The target is a TniQ family protein.

Target sequence: MDENTVSYSPRYLAPYDDESISHYLGRWMRQPTVSISNPLSLSQKIGLGTTLWRWQRFYFNPPPTDEELEKIGTLMELEVERLQLMFPPEGETINSEPIRLCAACYAQIPYHRMQWQFQSTAGCEHHRFRLLSRCRSCGEQFPIPSQWGKGKCKQCGMLFKSMVKWQKGY

Starting minibinder sequence: SKELLNKMYDVFGKQMDIIMRNKSKLSDPKVAEKVLSKVKELGKQLVDPEIKEMHKALARELLEEQGFSQEFIDAYMKIFD

Predicted starting complex, target first:
Amino acid sequence: MDENTVSYSPRYLAPYDDESISHYLGRWMRQPTVSISNPLSLSQKIGLGTTLWRWQRFYFNPPPTDEELEKIGTLMELEVERLQLMFPPEGETINSEPIRLCAACYAQIPYHRMQWQFQSTAGCEHHRFRLLSRCRSCGEQFPIPSQWGKGKCKQCGMLFKSMVKWQKGY
Amino acid sequence: SKELLNKMYDVFGKQMDIIMRNKSKLSDPKVAEKVLSKVKELGKQLVDPEIKEMHKALARELLEEQGFSQEFIDAYMKIFD
Repeated sequence: MDENTVSYSPRYLAPYDDESISHYLGRWMRQPTVSISNPLSLSQKIGLGTTLWRWQRFYFNPPPTDEELEKIGTLMELEVERLQLMFPPEGETINSEPIRLCAACYAQIPYHRMQWQFQSTAGCEHHRFRLLSRCRSCGEQFPIPSQWGKGKCKQCGMLFKSMVKWQKGY
Repeated sequence: SKELLNKMYDVFGKQMDIIMRNKSKLSDPKVAEKVLSKVKELGKQLVDPEIKEMHKALARELLEEQGFSQEFIDAYMKIFD
């Protein structure tokens, strides 16, 4: 007798090659099979305290522990080594704010790249544009990438991809 | 209830965003006072005693983990008295 229950296990979601952990968490939780949409609630439910609240904001002090990575890797059906690629490499200094983006990249494939938060990143290498750190319509800072489900400024609604025309070369 | 818990998580997130954005400036008492005033205002939404205790425990956990001074943490906790 097998139960006719709806699966509560999240489905595998392939990360984009250089996707940030914040953006990936948001995409993962927006899947139809996931009943929890708040990263803090998810973090509490799986016994990780405030960890996912921190990771979605790029707060990596303390660094991810093996236990945390193993739990998340099991939940999201990712090898720990693959999961780690969504975090900054060892020795890389990041700025958790402002959130930065290349509108041209986003227009091609709509995701946040971890390297956009590196202090060492001068701009988008694919388009040779400086990264945007504020909405070009209203000047508001971008939301954390876990909240990019609609791909637009939280305050005024301008689409991120519509901001390409204001990007400058570097 | 689930609704009350979700409300607390939302308030907590907004409070910690304000605190973390100002972390490097909190040694300035004027900045700390302004930050705690904003945090207190947001906290007024939390009225259920059990939810308030859960919120305080969660905030202590995060603030200790992030290396905030015991002085700041104590000041934070007092805004809920």

Nothing here is measured experimentally: all structures and binding outcomes are computational predictions.

## Mutant 1

How does Q to K at position 66 affect the binder compared with its parent, the starting design?

Result: It is predicted to perform far worse, so the parent stays. Binder Q66, in helix 3, hydrogen bonds to the backbone of target loop residue N61, whereas the mutant has no reliable placement on the target. Lysine probably cannot reproduce the bond made by glutamine's amide.

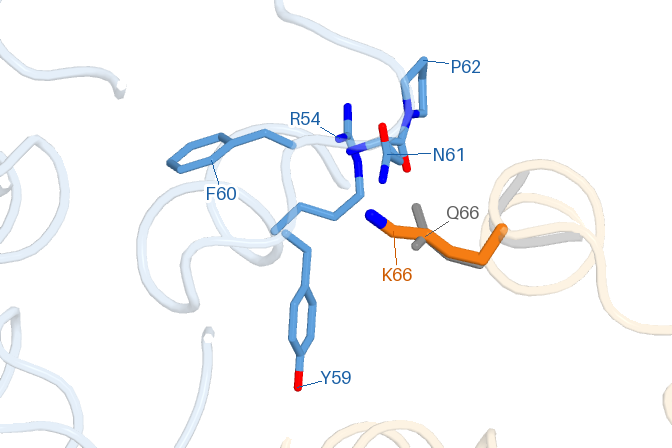
Q to K at position 66 on the parent's pose, with the old side chain gray, the new one orange, and target residues including R54, N61 and P62 blue. These views use one predicted model apiece and draw its polar contacts as dashes; only those that persist from model to model count as bonds in the text.

## Mutant 2

Is combining F to Y at position 12 with M to L at position 20 an upgrade or a downgrade for binding?

Result: A large predicted downgrade, and neither substitution is kept. In the parent's helix 1, F12 rests against target L40 and T50, and M20 against target Y59. The mutant's binding mode is uncertain. An added hydroxyl or a branched side chain could spoil the fit, but their effects cannot be separated.

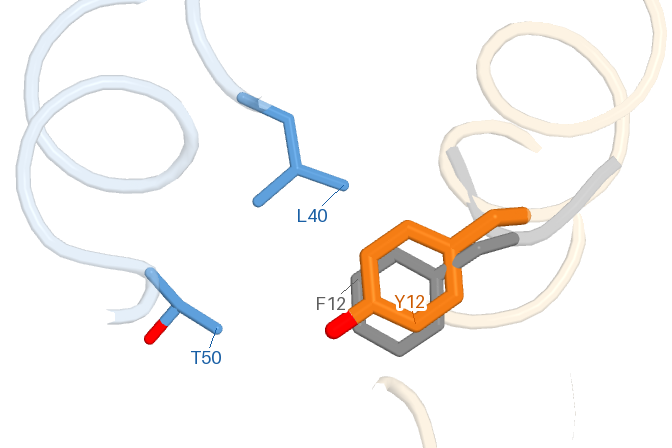
F to Y at position 12, with target L40 and T50.

## Mutant 3

Do G to V at position 13 and Q to S at position 66 together hurt or help binding?

Result: They are predicted to hurt badly and are dropped. Binder G13, in helix 1, only grazes target W53 and R57, and the mutant yields no dependable complex. Valine may crowd those residues, or serine may be too short to reach the target's N61 backbone.

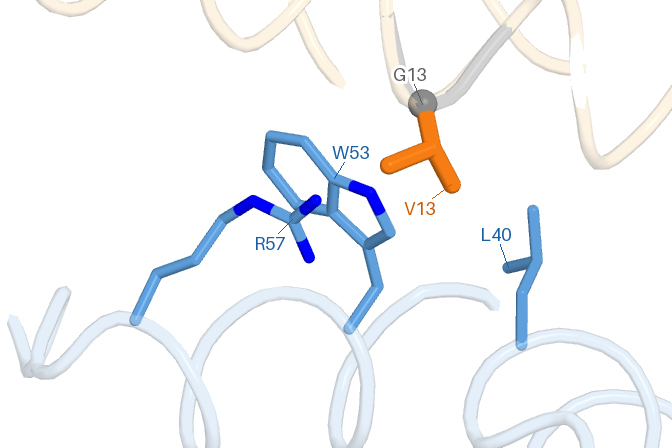
G to V at position 13 on the parent's pose, with target L40, W53 and R57.

## Mutant 4

How does the binder with M to N at position 20 compare with the parent?

Result: It is expected to fall far behind, and the parent stays. Binder M20 lies against target Y59, but with asparagine the binder cannot be placed with confidence. A short, polar amide is probably a poor replacement for a flexible, hydrophobic chain beside this aromatic ring.

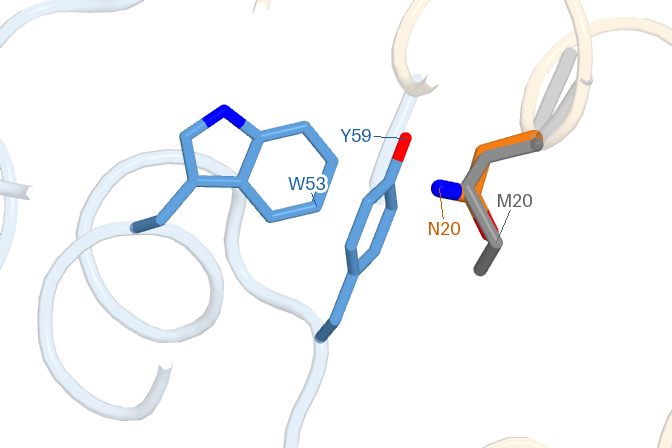
M to N at position 20 on the parent's pose, with target W53 and Y59.

## Mutant 5

Is L to M at position 62 plus Q to N at position 66 an upgrade or a downgrade?

Result: A steep computed downgrade, so both are discarded. Binder L62, in helix 3, nestles among target T50, W53 and R54; the mutant's contacts are unresolved. Methionine may fit that surface less well, or the shorter amide at 66 may miss target N61.

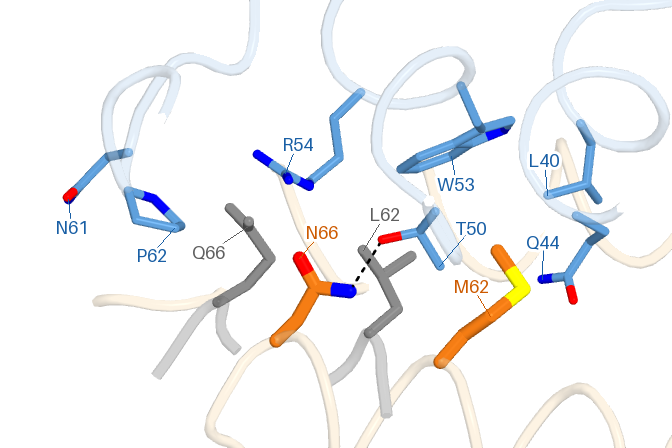
L to M at position 62 and Q to N at position 66, with target residues including T50, W53, R54 and N61.

## Mutant 6

Does pairing F to M at position 12 with L to R at position 62 hurt or help binding?

Result: It hurts greatly in the prediction, and the parent stays. Binder F12 and L62 together cover target L40, T50, W53 and R54, and no convincing complex emerges without them. Losing the aromatic ring or placing a positive charge near target R54 could each be responsible.

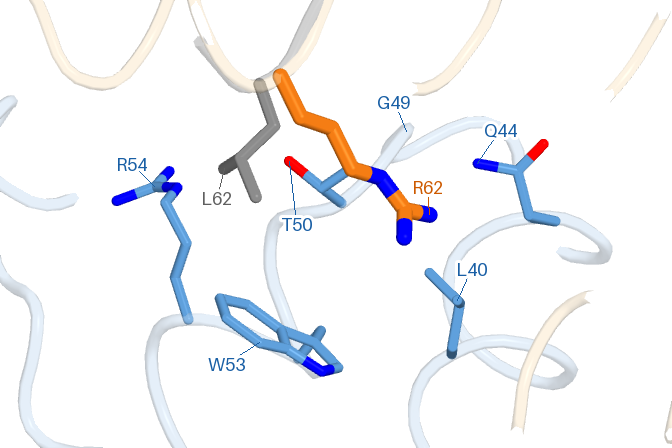
L to R at position 62 on the parent's pose, with target residues including T50, W53 and R54.

## Mutant 7

How does M to W at position 16 affect the binder relative to the parent?

Result: It is predicted to do far worse and is not kept. Binder M16, in helix 1, sits against target W53, while the mutant finds no well-defined position. A rigid indole is probably too bulky for the space methionine fills.

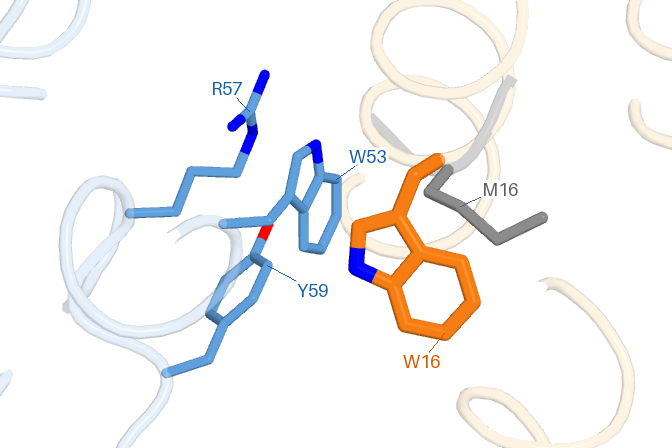
M to W at position 16 on the parent's pose, with target W53, R57 and Y59.

## Mutant 8

For binding, is L to E at position 62 an upgrade or a downgrade?

Result: A large predicted downgrade, so leucine stays. Its contacts with target T50, W53 and R54 give way to an uncertain binding mode. Although glutamate could in principle pair with R54, burying a charge and losing hydrophobic contact probably cost more.

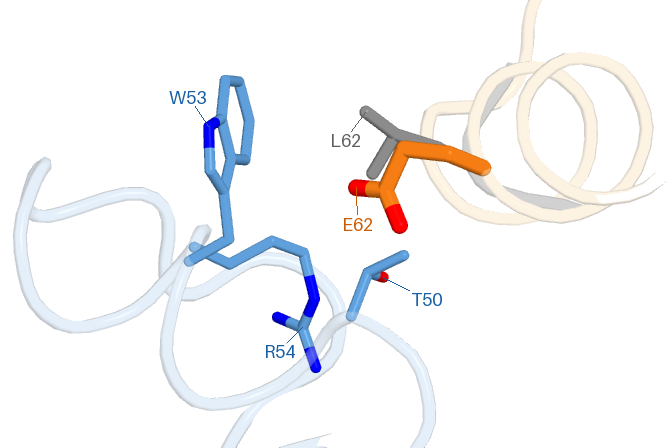
L to E at position 62 on the parent's pose, with target T50, W53 and R54.

## Mutant 9

Does E to W at position 65 hurt or help binding?

Result: It is predicted to hurt and is dropped. Binder E65, in helix 3, lies against target R54 and P62 and forms a salt bridge with R54. Tryptophan retains only the P62 contact, suggesting that bulk does not make up for losing R54.

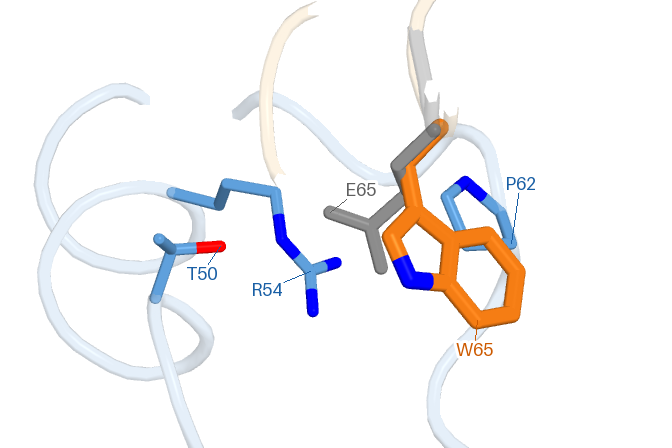
E to W at position 65, with target T50, R54 and P62.

## Mutant 10

How does the binder with E to Q at position 65 compare with the parent?

Result: It is predicted to perform better and becomes the new parent. Binder Q65 keeps the contacts with target R54 and P62, replacing the salt bridge to R54 with a hydrogen bond. A neutral amide of similar length may be easier to shield from water while still engaging the arginine.

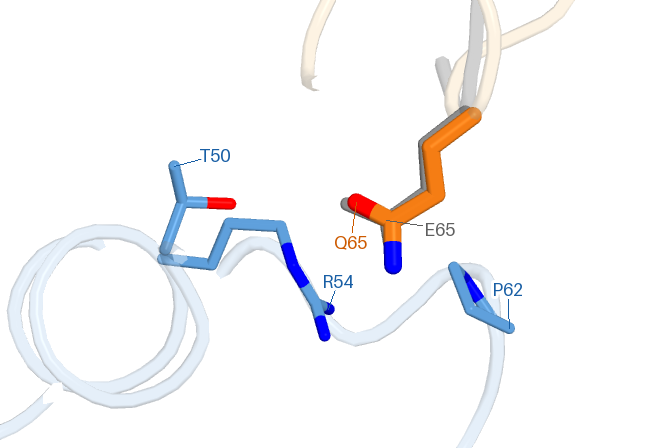
E to Q at position 65, with target T50, R54 and P62.

## Mutant 11

Is M to E at position 20 together with Q to N at position 65 an upgrade or a downgrade?

Result: A severe modelled downgrade, and neither is carried forward. The parent's M20 meets target Y59 and its Q65 bonds to target R54, but the mutant has no trustworthy placement. Losing methionine may matter, as in mutant 4, though the shorter amide at 65 could also contribute.

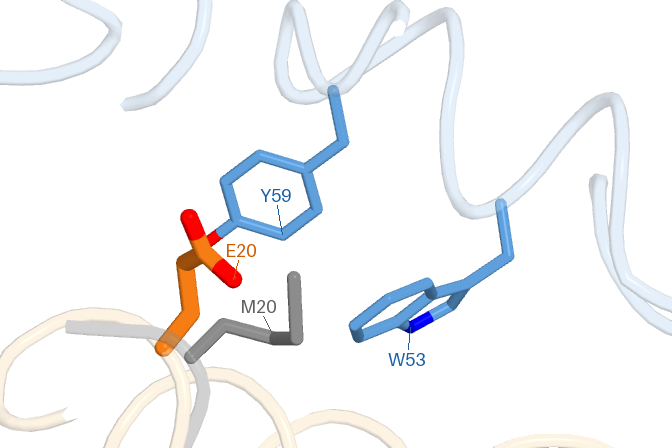
M to E at position 20 on the parent's pose, with target W53 and Y59.

## Mutant 12

Does R to M at position 21 hurt or help binding?

Result: It is expected to hurt, so arginine stays. Binder R21, in helix 1, leans against target E97 and forms a salt bridge with it. Methionine only brushes that residue, which suggests the charge pair is useful.

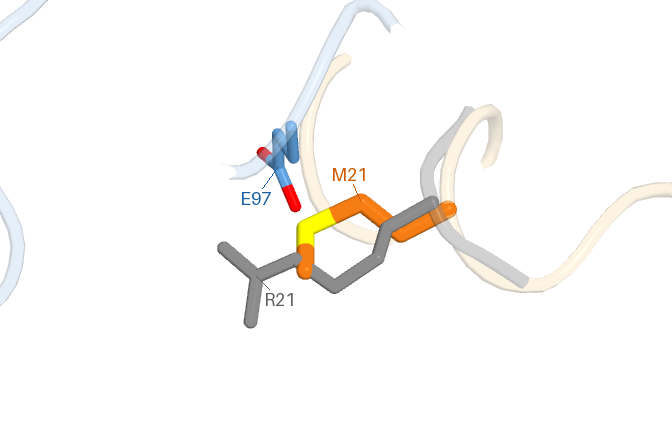
R to M at position 21, with target E97.

## Mutant 13

How does G to D at position 13 affect the binder compared with the parent?

Result: It is predicted to outperform the parent and replaces it. Where glycine hardly reaches target W53 and R57, binder D13 makes a hydrogen bond to W53 and a salt bridge with R57. Its short carboxylate appears well suited to both the indole NH and the positive guanidinium group.

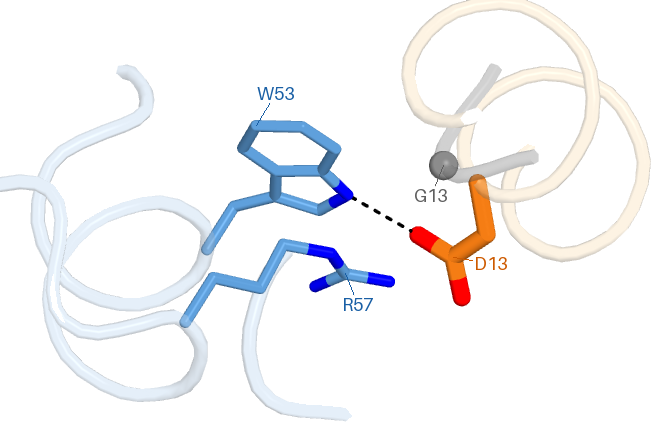
G to D at position 13, with target W53 and R57.

## Mutant 14

Is G to A at position 43 plus Q to E at position 45 an upgrade or a downgrade?

Result: A predicted upgrade, and this mutant becomes the parent. Both positions lie in binder helix 2 and lack consistent contact with the target before or after, so contacts do not explain the gain. Alanine may stabilize the helix, but neither substitution can be credited alone.

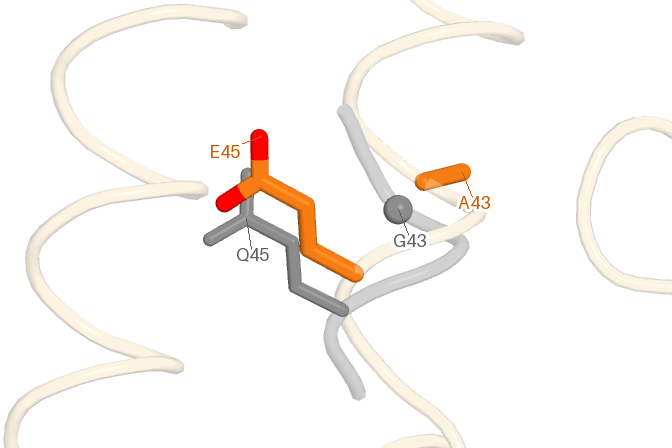
G to A at position 43 and Q to E at position 45, with no target residue close enough to draw.

## Mutant 15

Does A to K at position 32 hurt or help binding?

Result: Neither; predicted binding is about the same, and the parent stays. At this site in binder helix 2, neither alanine nor lysine makes lasting contact with the target, which probably explains the tolerance.

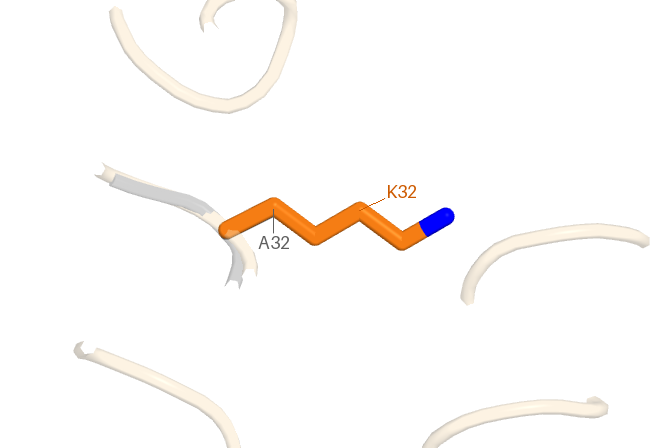
A to K at position 32, with no target residue near enough to show.

## The best design

The best design is mutant 14, predicted to be far better than the start. It carries G to D at position 13, G to A at position 43, Q to E at position 45 and E to Q at position 65.

Final sequence: SKELLNKMYDVFDKQMDIIMRNKSKLSDPKVAEKVLSKVKELAKELVDPEIKEMHKALARELLEQQGFSQEFIDAYMKIFD

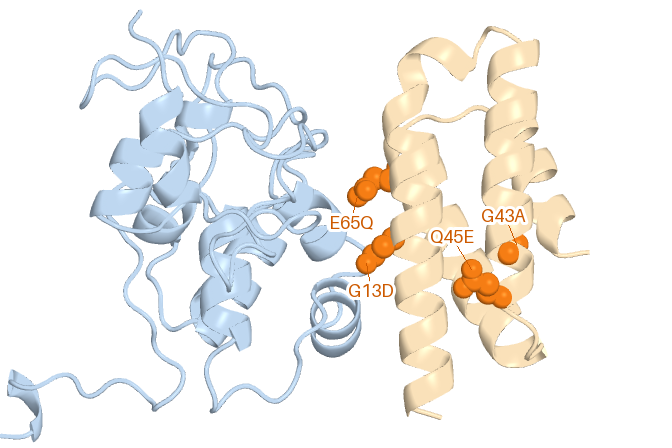
The final complex, with the target pale blue, the binder pale orange and side chains that differ from the start as orange spheres.

## What this target wants

The predictions favor a hydrophobic face spanning binder helices 1 and 3. Binder Y9, F12 and L58 gather around target L40; binder F12, M16 and L62 meet target W53; and binder M20 covers target Y59. Single substitutions support flexible methionines at 16 and 20 and leucine at 62. F12 changes only in pairs, and Y9 and L58 are untested.

Around this face, the predictions favor matched polar partners: aspartate at binder position 13 for target W53 and R57, arginine at 21 for target E97, and glutamines at 65 and 66 for target R54 and the N61 backbone. Binder D17 also pairs with target R57, and binder E61 bonds to the target's T50 backbone, though neither is varied.

The predictions argue against tryptophan at binder position 16 or 65, a short polar side chain at 20, a negative charge at 62, lysine at 66, and removing the positive charge at 21.